The target is an NADP-dependent oxidoreductase domain-containing protein from green plants, possibly a single domain of it.

Target sequence: MQVIAETLPALQKLKETGLVRYIGITGLPLKIFKYILDRVEPGVVNAVLSYCHYSLNDSSLESVVPYLESKGVGIINASLLSMGLLTEQGPPAWHPAPHEVKAACRRAAEYAQAHGSNISQLAIKWALQNESITSHLIGFSKPQQVYDNVETVMTALTADEKKVLDEVLKILAPVHNTTWPSGRPENN

The starting design is a 67-residue minibinder: GRRRRRVIFLGPDDDDDDSLDSLFNELSSDVSVFVIVEDDETGELRMIVANPNSVASFSLFVVDFDD

Structure prediction before any mutation:
């Protein structure tokens, strides 16, 4: 594997010179983290980024947290909105999730909206409650989205939001932990 | 035990509507490697994703908070 034999050793040299502060790996299947981290020197990889496995509809990242911690790597969760599944707008047309996952997430978003809540805010607040996954990555395209997300992060779930969240989790339960090959078909 | 909570806002790179969509477009199906670099003068962080065919760079804005 070129990542193990060539890429990571080269980046480690750059980190040793101070040009790189941290080195990370990211991938869709959680097993790739174990494969790589078992085959590189301790301390070369500083962080892993998981973008599909810690959200309202998938919590499988938790199963590898003890292993990742045993390797001394930081864990960055970029899965909060499930690549758009957990938004009022819905995912991009190319989203590779199976129909049943897309349909359940759509129903959950509609349920939240009908009951005065926003599915994305619920998803963010839910993810932030996990004490074992402490670093979360959120994107934006417009500055207002940053302000809205900071407000969401700083605001606890209300009693009404907790009730809506409980029902959302029931709607998502039949598809919980259902995965797909990658975030983009051409990246498989 | 208690840990500092961290939210990292990923800044847009160039032309995309959403910075996470831009990041996901750079990722391979198996594994991608990224680095975080720190500006010596400002302390600002950037995430750089490198593939054999491209390089993408994203600003990181970190918000730390205690429980």
């Amino acid at each position: 594997m070129q990542v193990i034999a060539e890429t990571l050793p080269a980046l480690q040299k750059l980190k040793e010179t101070g040009l790189v502060r941290y080195i990370g790996i990211t991938g869709l299947p959680l097993k790739i983290f174990k494969y790589i981290l078992d085959r590189v020197e301790p301390g070369v990889v500083n962080a892993v980024l998981s973008y599909c496995h810690y959200s309202l509809n998938d919590s499988s990242l938790e199963s590898v947290v003890p292993y990742l911690e045993s390797k001394g790597v930081g864990i960055i969760n970029a899965s909060l909105l499930s690549m758009g599944l957990l938004t009022e707008q819905g995912p991009p047309a190319w989203h590779p999730a199976p129909h049943e996952v897309k349909a359940a997430c759509r129903r959950a978003a509609e349920y939240a909206q009908a009951h005065g809540s926003n599915i994305s805010q619920l998803a963010i607040k839910w993810a932030l409650q996990n004490e074992s996954i402490t670093s979360h990555l959120i994107g934006f395209s417009k500055p207002q989205q940053v302000y809205d997300n900071v407000e969401t992060v700083m605001t606890a779930l209300t009693a009404d939001e907790k009730k809506v969240l409980d029902e959302v989790l029931k709607i998502l339960a039949p598809v919980h932990n259902t995965t797909w090959p990658s975030g983009r078909p051409e990246n498989n | 035990g208690r840990r500092r909570r961290r939210v990292i806002f990923l800044g847009p790179d160039d032309d995309d509507d959403d910075s996470l969509d831009s990041l996901f477009n750079e990722l391979s199906s198996d594994v991608s490697v990224f680095v975080i670099v720190e500006d010596d003068e400002t302390g600002e962080l950037r995430m750089i994703v490198a593939n054999p065919n491209s390089v993408a760079s994203f600003s990181l804005f970190v918000v730390d908070f205690d429980d």

Binder strand 1 pairs, backbone to backbone, with the target's T134, H136 and I138, and strand 2 pairs with the target's R21, Y22, G24 and T26. Binder helix 1 lies against the target's Y51, M83 and L137. Every structure and effect described here is computed, and none has been measured.

Problem. Would the binder be predicted to bind better or worse after D17G and V31P?

Solution. Neither; it should be similar. G17 gives up a backbone hydrogen bond to target S141, while P31 keeps target I32 and trades I36 for M1. These loop contacts seem adjustable, and the starting design stays.

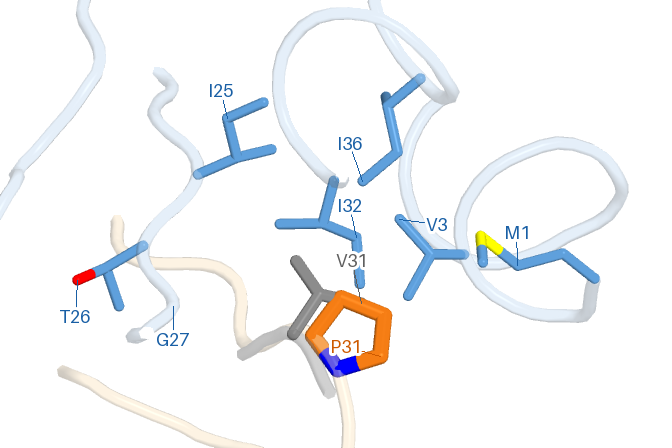
V31P near target M1, I32 and I36, with the old side chain gray, the new one orange and target residues blue. These views use one predicted model apiece and draw its polar contacts as dashes; the text counts only contacts that most of the models share.

Problem. Is predicted binding diminished in the P12G, I36D variant?

Solution. Yes, diminished. G12 nearly loses the contact proline made with target F140. D36 keeps its strand pairing and adds a salt bridge to target R21. The lost packing, or the cost of a charge beside target Y22, may outweigh that gain.

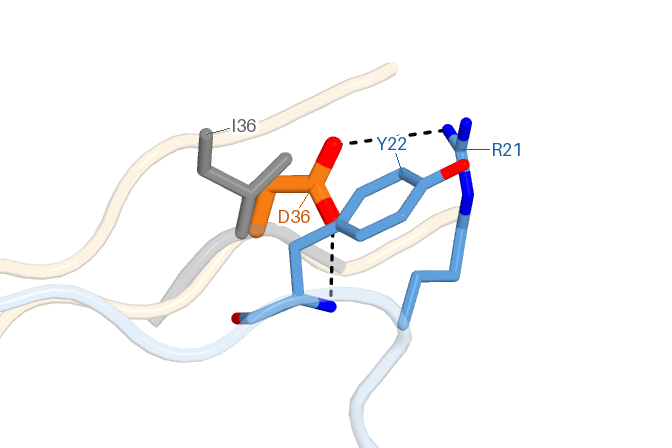
I36D beside target R21 and Y22.

Problem. Say whether R5Q with L10A raises predicted binding.

Solution. It does. Both lie in strand 1. R5 hydrogen-bonded to the backbone of target L128; Q5 also reaches the backbones of N130 and I133 and bonds to H136, using an amide that can both donate and accept. A10 still rests on target L137 and extends the backbone pairing from I138 to F140. Either change could be responsible, and both carry forward in the best design so far.

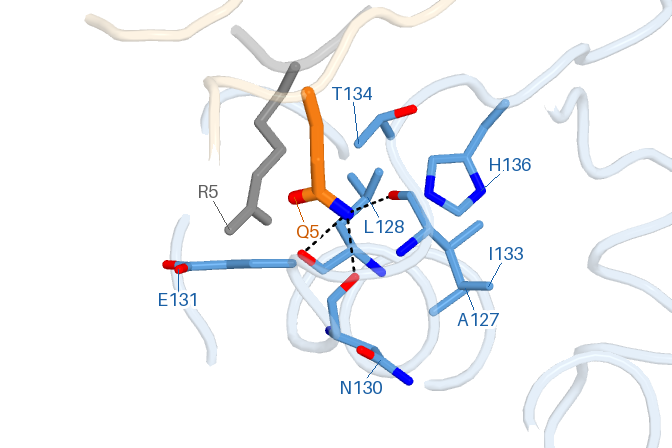
R5Q among target L128, N130, I133 and H136.

Problem. Is the L20S, D30N variant expected to bind better than, worse than or the same as the best design so far?

Solution. Worse. In helix 1, L20 lay against target L137 and G139, a nonpolar patch that small, polar serine hardly reaches. In a loop, N30 loses aspartate's hydrogen bond to target S182 and its packing against P29. Either loss could matter.

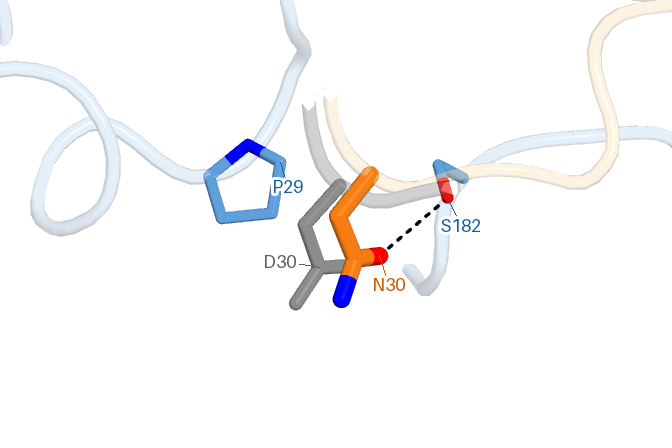
D30N near target P29 and S182.

Problem. What happens to predicted binding when the binder carries L20V and F24V?

Solution. It probably deteriorates. V20 loses target L137, and V24 meets only target M83, whereas the ring covered L49, Y51 and A78. Both helix positions remain hydrophobic, which suggests that reach matters too.

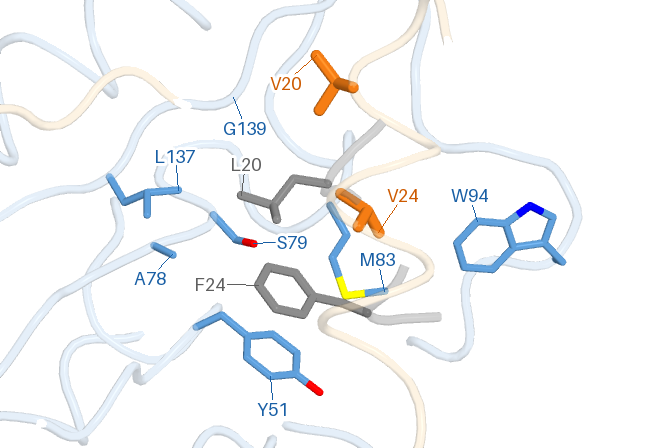
F24V and L20V near target Y51, A78, M83, L137 and G139.

Problem. Would the modelled binding be better or worse after V7P and D21R?

Solution. Much worse, apparently. P7 keeps target V153 but loses I138, and proline, lacking a backbone NH, generally suits strands poorly. The binder's new R21 adds target P92 and W94 to its M83 contact. Strain in strand 1 is a plausible cause, though the arginine may contribute.

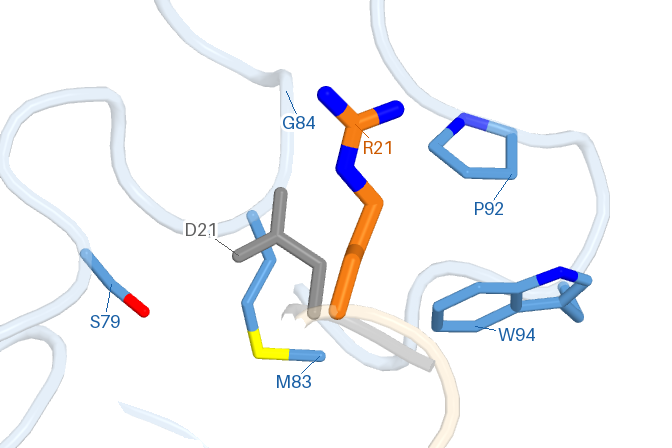
D21R near target M83, P92 and W94.

Problem. Is computed binding diminished in the F9N, I36W variant?

Solution. Yes, greatly. F9 nestled among target I138, F140, N149 and V150. Asparagine keeps F140 and hydrogen-bonds to N149, but leaves the two aliphatic residues, probably a poor trade. W36 holds its pairing and adds target I76, although its bulk may carry a cost.

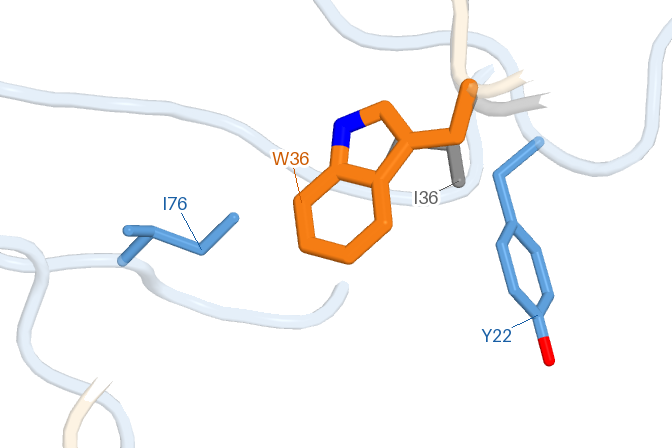
I36W beside target Y22 and I76.

Problem. Say whether V7Q with V33H raises predicted binding.

Solution. It doesn't; it lowers it sharply. Q7 keeps target I138 but exchanges V153 for L128 and H136. In strand 2, H33 retains target T7 and L11 while losing V3 and L8. Both changes put polar groups against largely hydrophobic surfaces, which likely explains the drop.

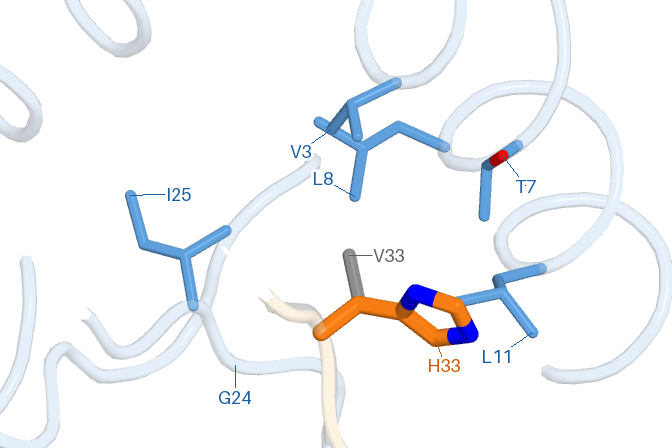
V33H facing target V3, T7, L8 and L11.

Problem. How does the R2F, S22D variant compare with the best design so far in predicted binding?

Solution. About the same. Loop position 2 has no lasting target contact with either side chain, and helix position 22 only grazes target W94 before and after. Neither change is kept.

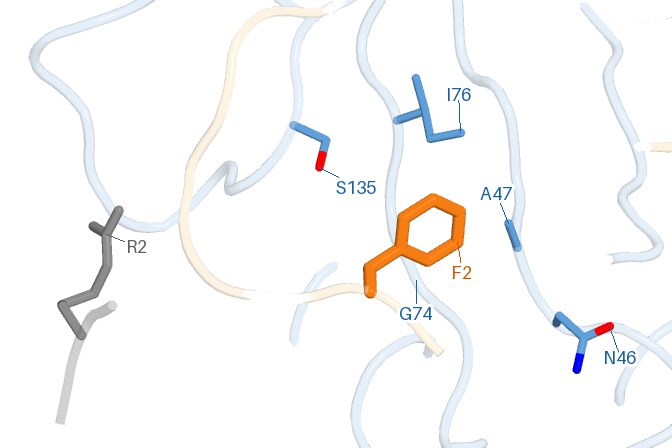
R2F with target A47, I76 and S135, the old binder overlaid on the new pose.

Problem. What happens to modelled binding when the binder carries A10D and F34Y?

Solution. It probably weakens. D10 loses alanine's contact with target L137 and its backbone bond to F140. Y34 still covers target G24, I25, T26 and L49 but loses A47. A carboxylate and a hydroxyl are both costly to bury, so either may be at fault.

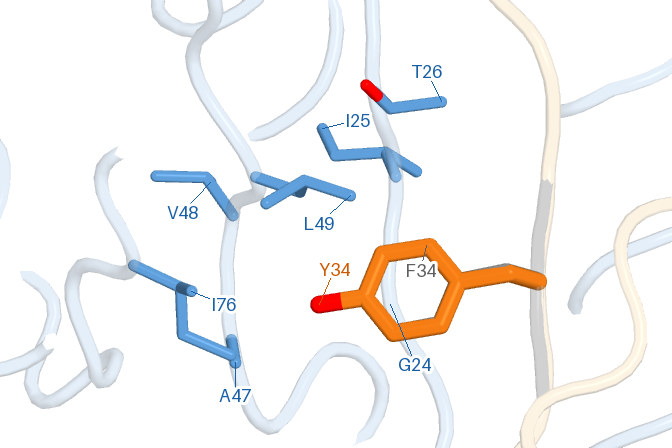
F34Y over target G24, I25, T26, A47 and L49.

Problem. Would the binder be expected to bind better or worse after E26D and I36L?

Solution. Neither; it should be similar. E26 only brushed target R184 and N187, so D26 has little to lose. L36 reproduces isoleucine's backbone pairing and its contact with target Y22. The best design so far is unchanged.

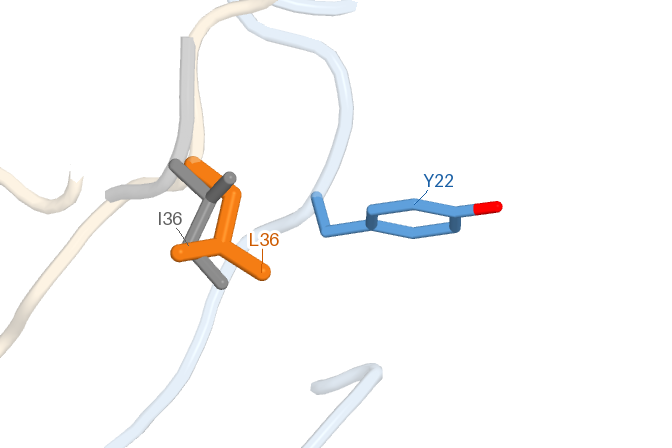
I36L against target Y22.

Problem. Is predicted binding diminished in the R6H, F24K variant?

Solution. Yes, severely. H6 preserves the backbone bonds to target T134 and H136. K24 leaves target L49, Y51 and A78 and finds no stable partner, so replacing the ring with a charge is the likelier cause.

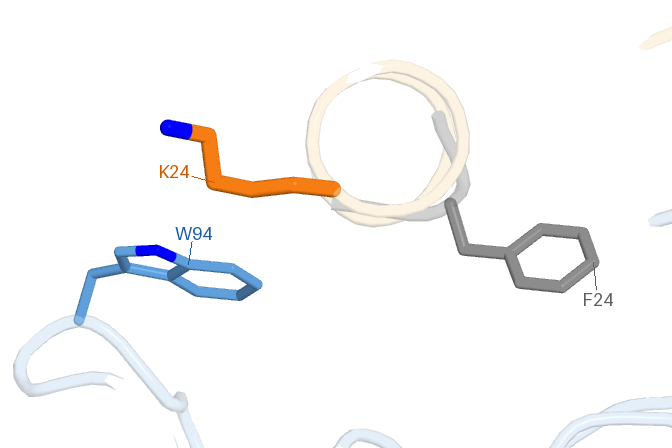
F24K with target W94, the old binder overlaid on the new pose.

Problem. Say whether A10K with F24I raises computed binding.

Solution. It doesn't; it lowers it a great deal. K10 touches target G139 but, like aspartate, loses L137 and the backbone bond to F140. I24 keeps only target Y51 of the ring's partners. A branched aliphatic side chain again seems a poor substitute, though the lysine may share the blame.

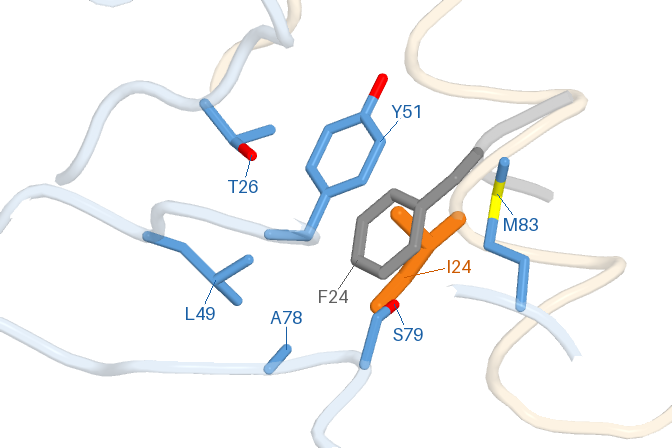
F24I near target L49, Y51 and A78.

Problem. Is the V35Q, L60R variant predicted to bind better than, worse than or the same as the best design so far?

Solution. Far worse. V35 sat against target L11 and V20, and polar Q35 keeps only V20. L60, in strand 4, scarcely met target L137, and R60 makes no consistent contact. Lost hydrophobic packing is a likely cause, but arginine could also disturb the binder's fold.

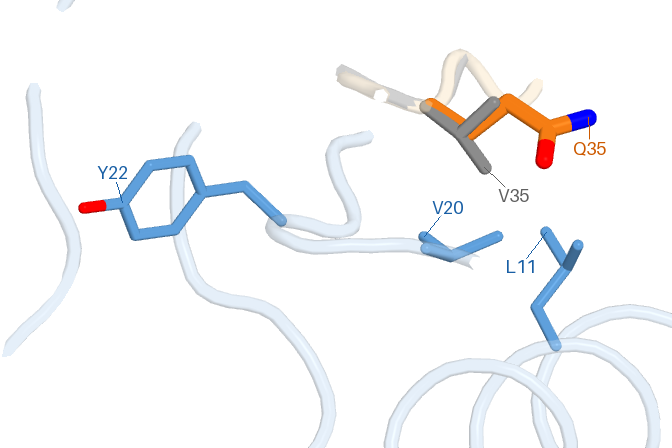
V35Q near target L11, V20 and Y22.

Problem. What happens to predicted binding when the binder carries F9T and L20S?

Solution. It probably falls steeply. T9 keeps target F140 but loses I138, N149 and V150, and S20 again misses target L137. The drop exceeds that of the earlier L20S variant, which points toward the missing ring, although that variant also carried D30N.

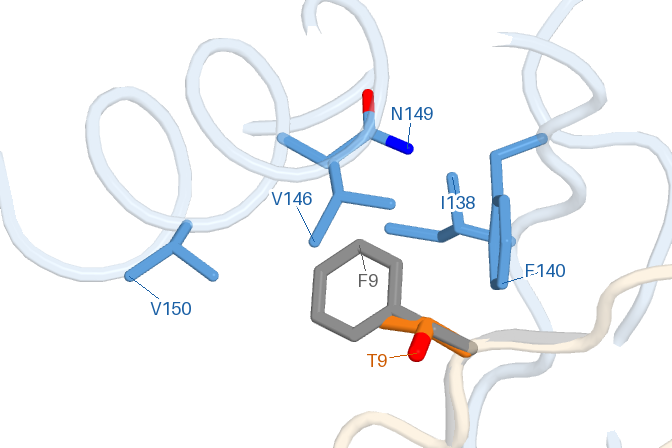
F9T among target I138, F140, N149 and V150.

Problem. Would the modelled binding be better or worse after G11R and S32A?

Solution. Better. In strand 1, G11 was barely within reach of target F140, whereas R11 lies against it, and arginine's long, flat-ended side chain suits an aromatic neighbor. A32 keeps serine's backbone pairing with target T26. The new packing is the more visible explanation, but the changes are not tested separately. Both are kept.

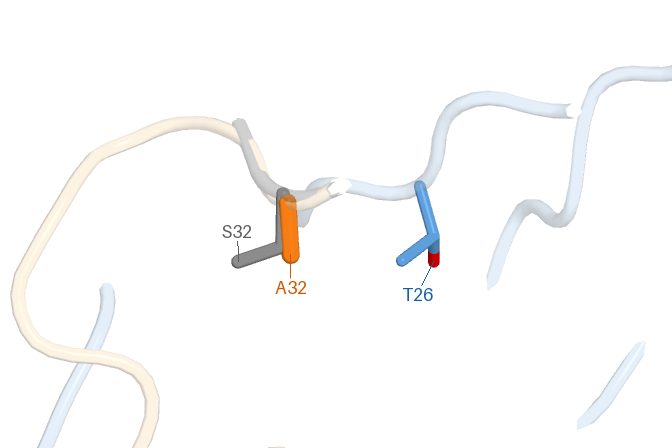
S32A beside target T26.

This last variant is the best overall. With R5Q, L10A, G11R and S32A, it has a confidently modelled interface and is predicted to bind far better than the start.

Final sequence: GRRRQRVIFARPDDDDDDSLDSLFNELSSDVAVFVIVEDDETGELRMIVANPNSVASFSLFVVDFDD

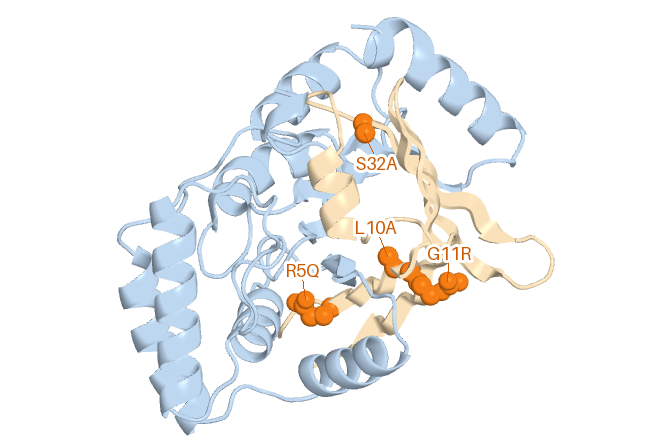
The final complex, with the target pale blue, the binder pale orange and side chains that differ from the start shown as orange spheres.

The predictions favor a binder that pairs two strands with the target and surrounds them with well-fitted hydrophobic side chains. Since changes come in pairs, each preference is an inference. Along strand 1, they favor glutamine at 5 for the target loop around N130, valine at 7 against I138 and V153, phenylalanine at 9 between I138, F140 and V150, small alanine at 10 on L137, and arginine at 11 on F140.

In the helix, they favor leucine at 20 on target L137 and phenylalanine at 24 across L49, Y51 and A78. Strand 2 does best with alanine at 32, valines at 33 and 35 near target L11, phenylalanine at 34, and isoleucine or leucine at 36 on Y22.

Peripheral binder positions such as 2, 17, 22 and 26 appear tolerant. The predictions argue against proline at 7, charge at 10, smaller side chains at 9, 20 or 24, and polar replacements at the hydrophobic contacts, even those that add a hydrogen bond or salt bridge.